# Editing a nanobody against a universal stress protein

The target is a universal stress protein family member from unclassified Halobacteriales.

Target sequence: MRVIVGVNGSESAMAALDAAVERARTADDDLTVAVYGGPNPVDVVETQVRDRLSTLEIDVSVERLEGHPGGLLVERAEQGEFDRIVLAGGTRSPLGKIQFDSTVEFVLMNAQTAVTLIR

Starting nanobody, numbered sequentially like the target: EVQLVESGGGLVQPGGSLRLSCAASGSILNVLVMAWYRQAPGKGRELVAGIFISGFMFYADSVKGRFTISRDNAKNTLYLQMNSLRPEDTAVYYCAFIIYDEETNEVQKYWGQGTLVTVSS

This is the structural model for those sequences.
Amino acid sequence: MRVIVGVNGSESAMAALDAAVERARTADDDLTVAVYGGPNPVDVVETQVRDRLSTLEIDVSVERLEGHPGGLLVERAEQGEFDRIVLAGGTRSPLGKIQFDSTVEFVLMNAQTAVTLIR
Amino acid sequence: EVQLVESGGGLVQPGGSLRLSCAASGSILNVLVMAWYRQAPGKGRELVAGIFISGFMFYADSVKGRFTISRDNAKNTLYLQMNSLRPEDTAVYYCAFIIYDEETNEVQKYWGQGTLVTVSS
């Protein structure tokens, strides 16, 4: 499959990246990593991701999203004919409710591409 | 196996009001988003309003201050109150539930069949 994974450098996003890489190895996915800013600037996130991928010993495409991350991710997935968007699936609150960042929320509402949420 | 049925559409004059309902039945677990979309003739389907599992609510700029999304969890029903209707609000309105499947980690969208809203003098 052609898979695009969105990463903002959060702990949960980095865990989702790890899971996406593991699946790409076993399923022979064509994986692209789209980095975007969040709490940290996008250039810091890109560095974190490239270091992580080097540690994982995988060479995959890394792309920087400069602008509205949810909109760019949806657009990139459609134009690139990706089969799947992979994102961090949010966290459970003490009451068991799943909470998402605004980029994930935008993708959920607007993507026609299939979405996988890694938790 | 989630079934969504919209109701409440019709013909209304500019400045009027309508209330849309979306009744959900079937296996309703792990609903992440409940939303209304609309599609005008010759145009793509666009997001109108949504309620996230967190309680956060989204409105398209074109409807802010005029439309109100709400839900009744006891009845598994989503509502859209539409006030100050304009001719450009004319569209087929669709209810959608966005559901997370914990076994596959996949997100599934379920759609109603739509209800027509016509705003005309």

All structures and binding outcomes here are computer predictions, not measurements.

## The CDR loops and the target's hydrophobic surface

Binder Leu32 in CDR1 rests on target Phe100, and Lys109 in CDR3 grazes target Leu108, Met109 and Ala111. Does L32I with K109L improve predicted binding?

No, predicted binding declines. Ile32 adds target Leu108, but Leu109 makes no lasting contact, so losing lysine's reach may be the cost. The starting nanobody remains the working design, which changes only when a mutant beats it.

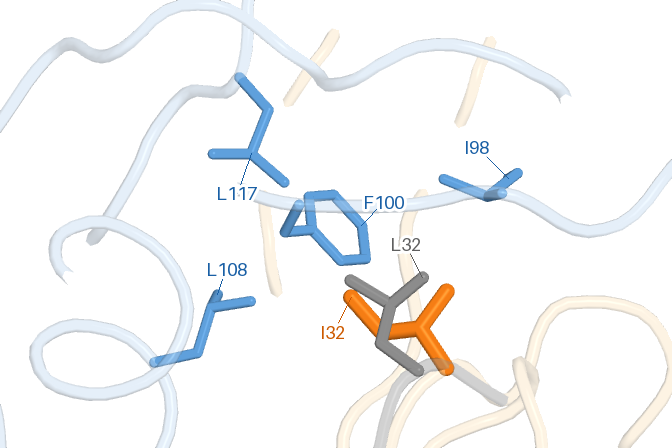
L32I near target Phe100 and Leu108, with the old side chain gray, the new one orange and target residues blue. Throughout, dashed lines are the polar contacts of just the one model drawn; some don't hold up in repeat predictions, and the text doesn't count them.

In CDR2, Ile53 lies against target Ile98 and Phe58 against target Met109, while the binder's own Ile98 in CDR3 skims target Leu108 and Met109. Would I53L, F58L and I98V give a better binder?

No, the prediction is a far worse one. Leu58 keeps its partner and Val98 still skims target Leu108, but Leu53 loses contact, suggesting that shape matters at 53.

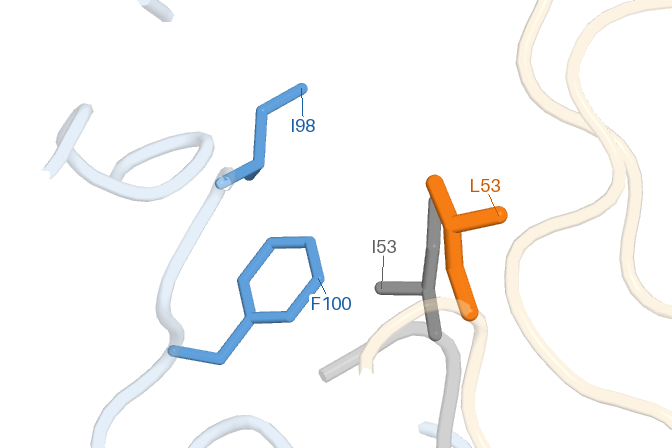
I53L beside target Ile98 and Phe100.

Consider I53G, Y100H and V107E. Ile53 touches target Ile98. In CDR3, Tyr100 covers target Leu117 and Arg119, and Val107 sits on target Leu108, Val115 and Leu117. Do these edits help or spoil binding?

They are predicted to spoil it badly, leaving no reliable placement for the binder. Burying glutamate's charge on a hydrophobic patch is a plausible cause, though the other edits also shrink contacting side chains.

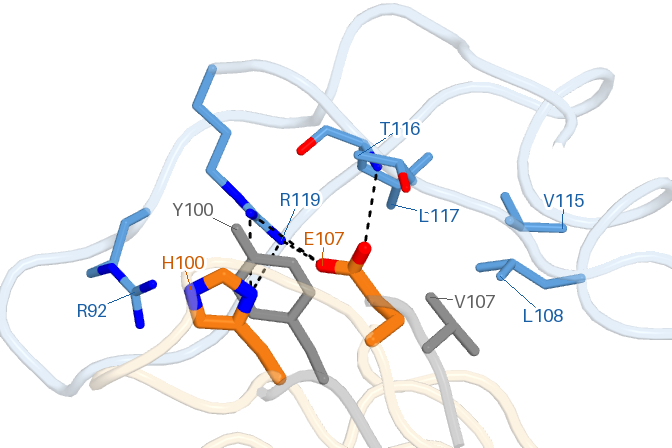
V107E and Y100H near target Leu108, Val115, Leu117 and Arg119.

Phe52 in CDR2 lies on target Glu105 and Met109, both in a helix, and Glu102 in CDR3 forms a salt bridge with target Arg119. With F52R and E102M, does the binder hold on as well?

No, its predicted hold is much weaker, with no convincing bound arrangement. Methionine cannot form the salt bridge, and arginine probably suits target Met109 poorly.

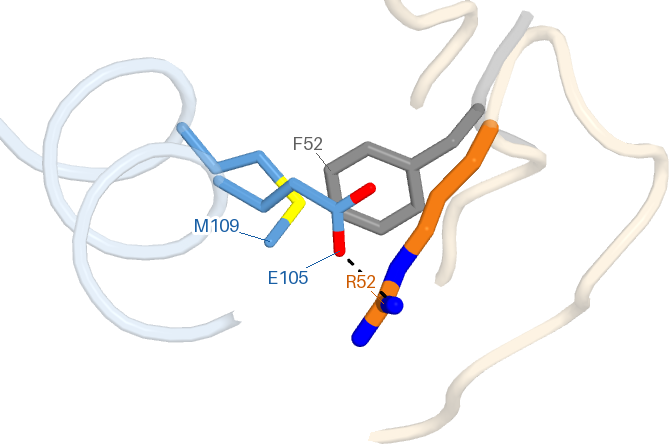
F52R beside target Glu105 and Met109.

Phe58 presses on target Met109, which binder Ile98 and Lys109 only brush. Do F58V, I98L and K109A make the binder less sticky?

Yes, it is predicted to be less sticky. Leu98 settles on target Leu108, but Val58 hardly reaches Met109 and Ala109 loses contact. Those two side chains may be too short.

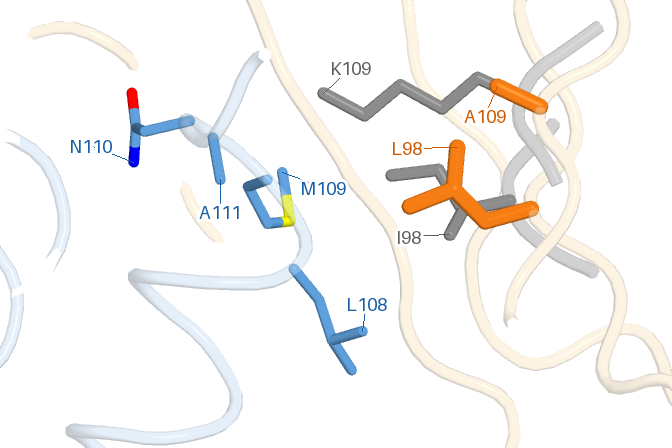
I98L and K109A near target Leu108, Met109 and Ala111.

Leu32 and Ile53 contact target Phe100 and Ile98, respectively. Does the L32R, I53L mutant bind better?

No, computed binding falls sharply. Arg32 still meets target Phe100, while Leu53 only grazes target Lys97. Both Leu53 mutants lose the packing on target Ile98, which casts suspicion on leucine without isolating it.

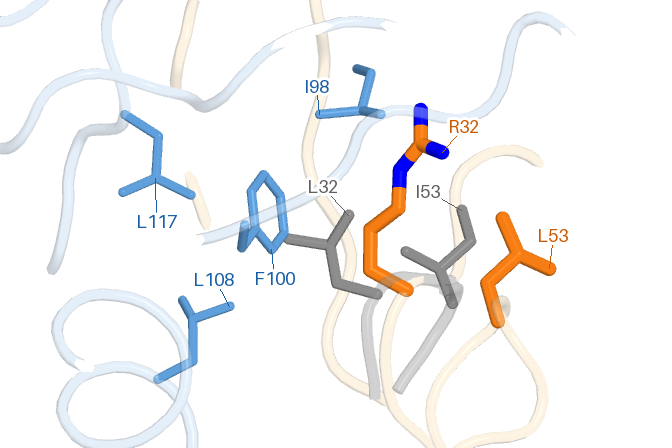
L32R and I53L beside target Ile98 and Phe100.

## The target's helix and the Val115–Leu117 strand

Phe52 covers target Glu105 and Met109. Tyr100 lies on target Leu117 and Arg119 and hydrogen-bonds to the Leu117 backbone. Would F52H with Y100Q make a better binder?

No, a worse one is predicted. His52 trades target Met109 for Phe100, and Gln100 keeps the hydrogen bond but leaves target Arg119. Smaller, more polar side chains probably cover these surfaces less well.

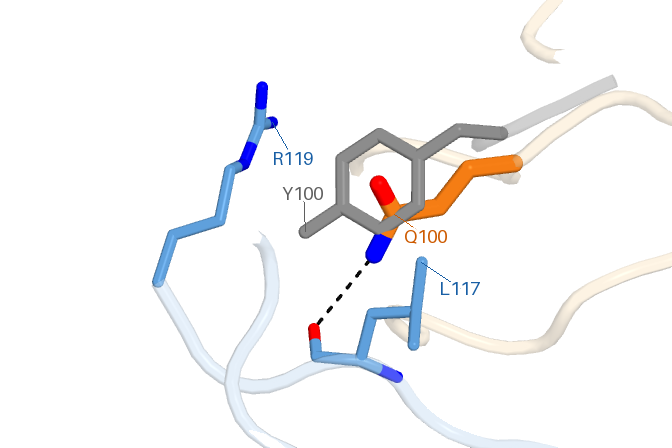
Y100Q beside target Leu117 and Arg119.

Val107 fills its hydrophobic patch and pairs backbone to backbone with target Val115, while Phe52 rests on the helix. Do V107Y and F52N improve or spoil binding?

They spoil it, according to the prediction. Asn52 hydrogen-bonds to target Glu105 but gives up Met109. Tyr107 keeps the patch but loses the backbone pairing, and binder Tyr100 loses its bond to target Leu117. The bulky ring may push the strands apart.

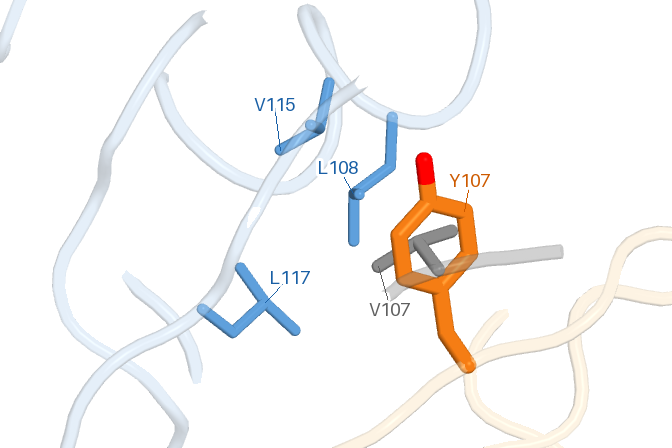
V107Y against target Leu108, Val115 and Leu117.

Leu32 meets target Phe100, Phe52 the helix, and Val107 the patch around target Val115. Does binding hold up after the conservative edits L32I, F52Y and V107I?

No, predicted binding is far weaker, and no dependable complex emerges. The fit at 52 or 107 may be tight, but there are no contacts to show why.

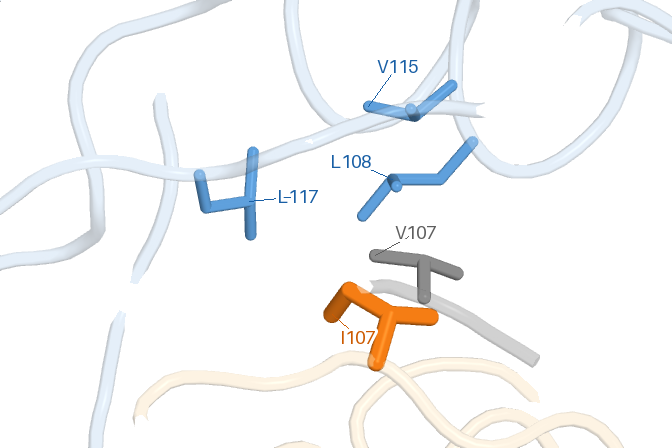
V107I against target Leu108, Val115 and Leu117.

In CDR3, Asn105 pairs with the backbone of target Leu117, and Glu106 forms a salt bridge with target Arg84. Do N105G and E106N make the binder less sticky?

No, it is predicted to be stickier, and both edits enter the working design. Gly105 keeps the pairing, while Asn106 hydrogen-bonds to target Arg84 and Thr116. The short amide may fit better, or glycine may ease the loop's turn.

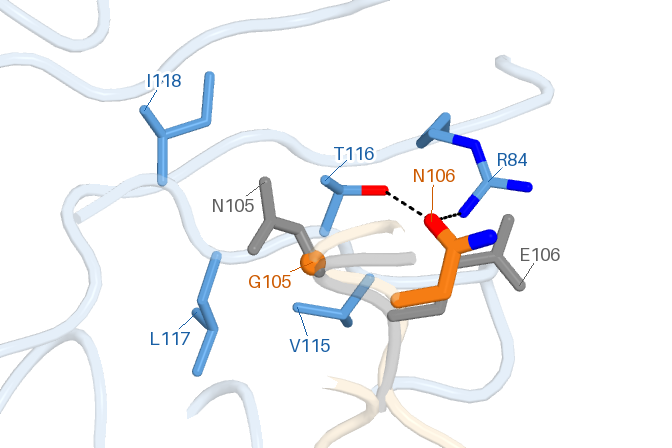
E106N and N105G near target Arg84, Thr116 and Leu117.

Val33 in CDR1 now rests on target Leu108, Tyr100 on target Leu117 and Arg119, and Asn106 bonds to target Arg84 and Thr116. Do V33W, Y100Q and N106Q improve binding?

No, predicted binding drops steeply, with no trustworthy docked position. Tryptophan may be too large at 33, although the two glutamines could also contribute.

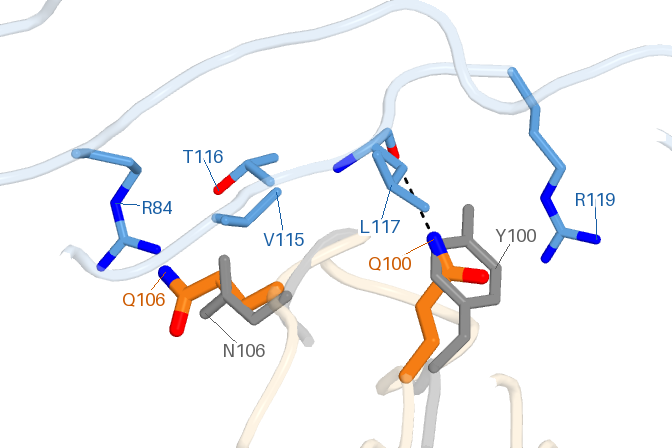
N106Q and Y100Q near target Arg84, Thr116, Leu117 and Arg119.

In CDR2, Phe56 brushes target Glu105 and Phe58 lies on target Met109. Would F56W with F58Y give a better binder?

No, the prediction is about equivalent, so neither edit is kept. Trp56 sits more firmly on target Glu105 and Tyr58 retains Met109, suggesting room for larger rings but little benefit.

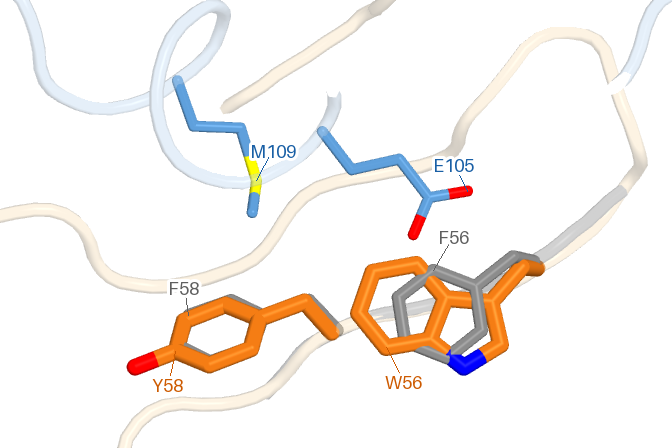
F58Y and F56W beside target Glu105 and Met109.

Along CDR3, Tyr100 covers target Leu117 and Arg119, Thr104 grazes target Thr116, and Gly105 pairs with target Leu117. Do Y100L, T104K and G105L help or hurt?

They hurt predicted binding greatly. Leu105 preserves the pairing, but Lys104 loses contact and Leu100 scarcely reaches target Leu117. The missing tyrosine ring is a likely contributor.

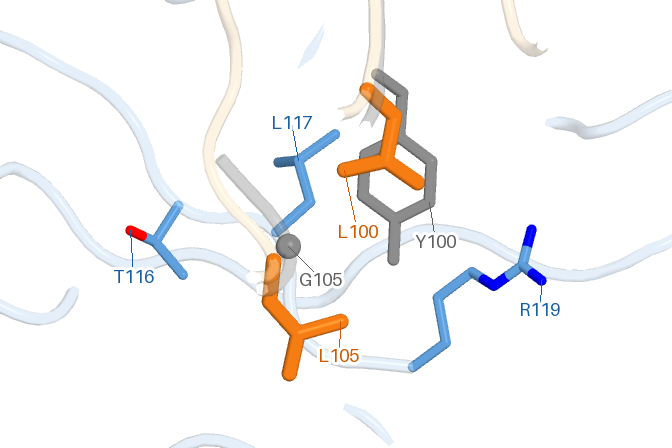
G105L and Y100L near target Thr116, Leu117 and Arg119.

## The rim of the interface and the target's Ala111–Thr113 loop

Ile53 now only skims target Ile98 and Phe100, as Thr104 does target Thr116. Does the I53V, T104S mutant hold on as well?

Yes, about as well in the prediction, and the working design stays unchanged. The light contacts persist, and binder Glu102 gains salt bridges with target Arg92 and Arg119. Valine may succeed at 53 because it is beta-branched like isoleucine.

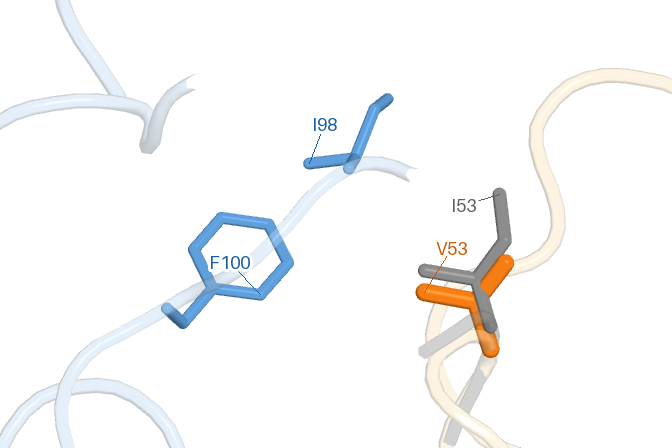
I53V beside target Ile98 and Phe100.

Phe52 and Phe58 share target Met109, and Lys109 brushes target Leu108, Met109 and Ala111. Do F52M, F58M and K109R reduce stickiness?

No, predicted stickiness rises, and all three join the working design. Met52 spans target Phe100, Glu105, Leu108 and Met109, while Met58 adds target Phe106. Arg109 hydrogen-bonds to the backbone of target Ala111 and Thr113. Flexible methionines probably mold to the helix while arginine anchors the loop, though their shares cannot be separated.

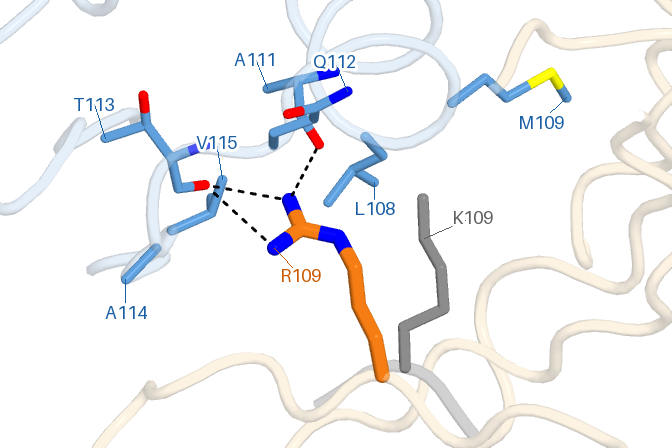
K109R near target Ala111, Gln112 and Thr113.

Phe56 leans on target Glu105, and Arg109 grips the target loop's backbone. Do F56L and R109V improve binding?

No, computed binding declines. Leu56 hardly meets target Glu105, and Val109 loses contact. Valine's side chain cannot donate hydrogen bonds, which probably explains some of the loss.

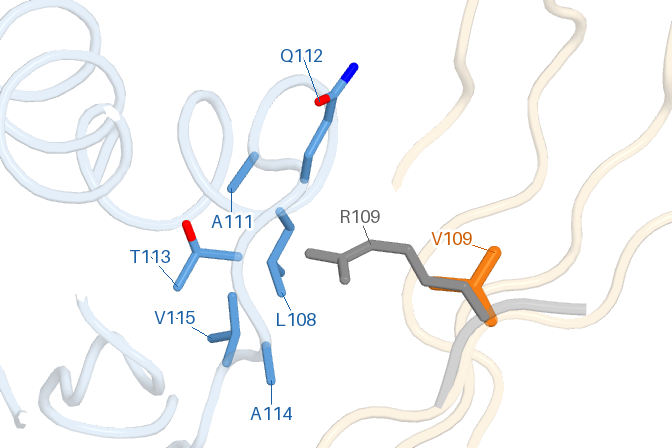
R109V near target Ala111, Gln112 and Thr113.

In CDR3, binder Ile98 just grazes target Leu108, and Ile99 has no stable partner on the target. Would I98F with I99F make a better binder?

Yes, a better one is predicted, and both are carried forward. Neither ring adds contact, so direct packing does not explain the gain. Arg109 gains a bond to the backbone of target Gln112, perhaps because the rings reposition CDR3.

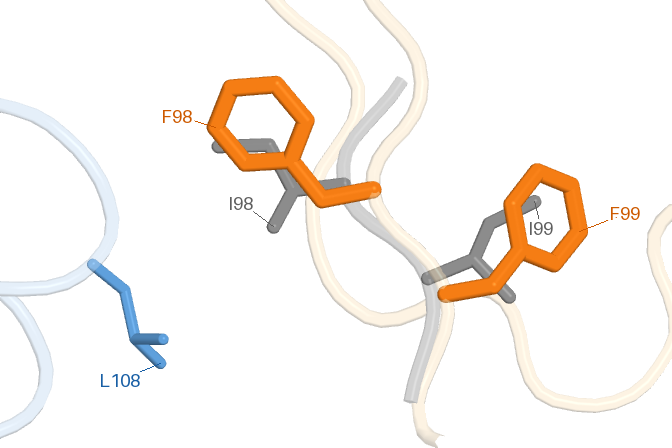
I98F and I99F near target Leu108.

Ser54 in CDR2 skims target Ile98 and Glu105, Phe98 grazes target Leu108, and Asn106 bonds to target Arg84 and Thr116. Do S54G, F98D and N106K improve or spoil binding?

They are predicted to spoil it severely. Lys106 brings a positive charge close to target Arg84, where repulsion is likely. Asp98 puts a charge beside target Leu108, Gly54 loses contact, and Arg109 lets go of target Gln112 and Thr113.

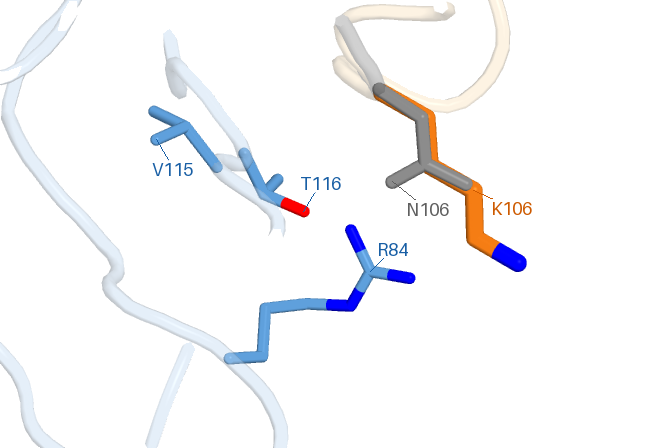
N106K near target Arg84, Val115 and Thr116.

Leu32 rests on target Phe100 and Phe56 on target Glu105. With L32V and F56K, does the binder hold on as well?

Yes, its predicted hold is about the same, and neither edit is kept. Val32 retains its partner and Lys56 forms a salt bridge with target Glu105. That gain may be offset as Met52 leaves target Leu108 and Met58 leaves target Phe106.

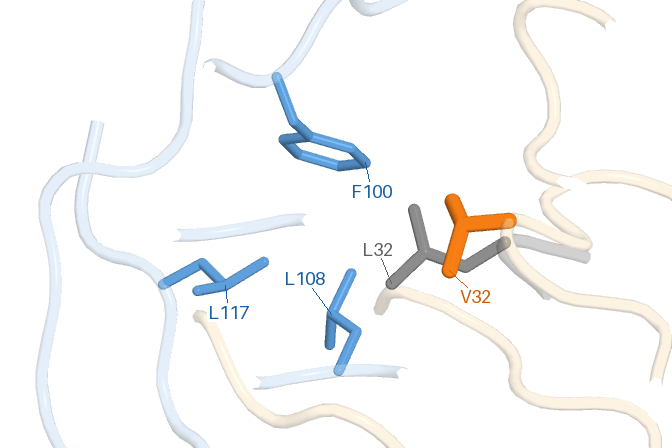
L32V near target Phe100 and Leu108.

## The whole interface

The best design carries F52M, F58M, I98F, I99F, N105G, E106N and K109R, and is predicted to bind far better than the starting nanobody.

Final sequence: EVQLVESGGGLVQPGGSLRLSCAASGSILNVLVMAWYRQAPGKGRELVAGIMISGFMMYADSVKGRFTISRDNAKNTLYLQMNSLRPEDTAVYYCAFFFYDEETGNVQRYWGQGTLVTVSS

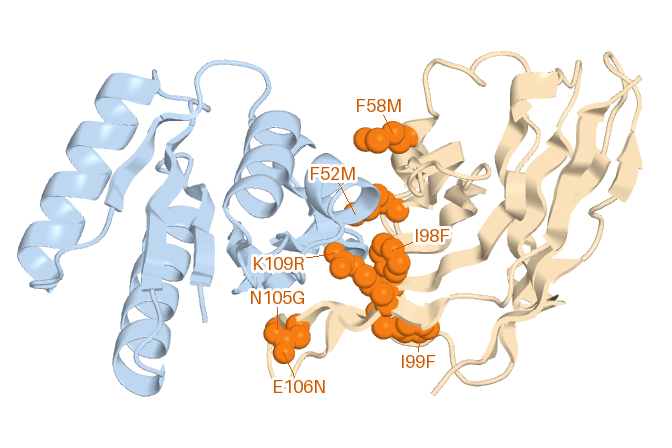
The final complex, with the target pale blue, the binder pale orange and side chains that differ from the start as orange spheres.

The predictions favor hydrophobic cover for the target's helix, especially Met109. Binder Met52 and Met58 supply it with Val33 and framework Leu47, while framework Tyr37 bonds to the Met109 backbone. Nearby, leucine or valine at binder position 32 suits target Phe100, isoleucine or valine suits position 53, and position 56 tolerates an aromatic ring or lysine.

Along the target's strand, they favor backbone pairing through Gly105 and a compact Val107, with Tyr100 covering target Leu117 and Arg119. Asn106 serves target Arg84 and Thr116, and Arg109 reaches the backbone of the target's loop. Phenylalanines at binder positions 98 and 99 appear to help indirectly.

Because every mutant combines edits, the cautions are inferences. The predictions disfavor polar residues at 52, leucine or glycine at 53, replacing Tyr100, bulk at 33 or 107, charge at 98 or 107, lysine facing target Arg84, and side chains at 109 that cannot hydrogen-bond to the loop.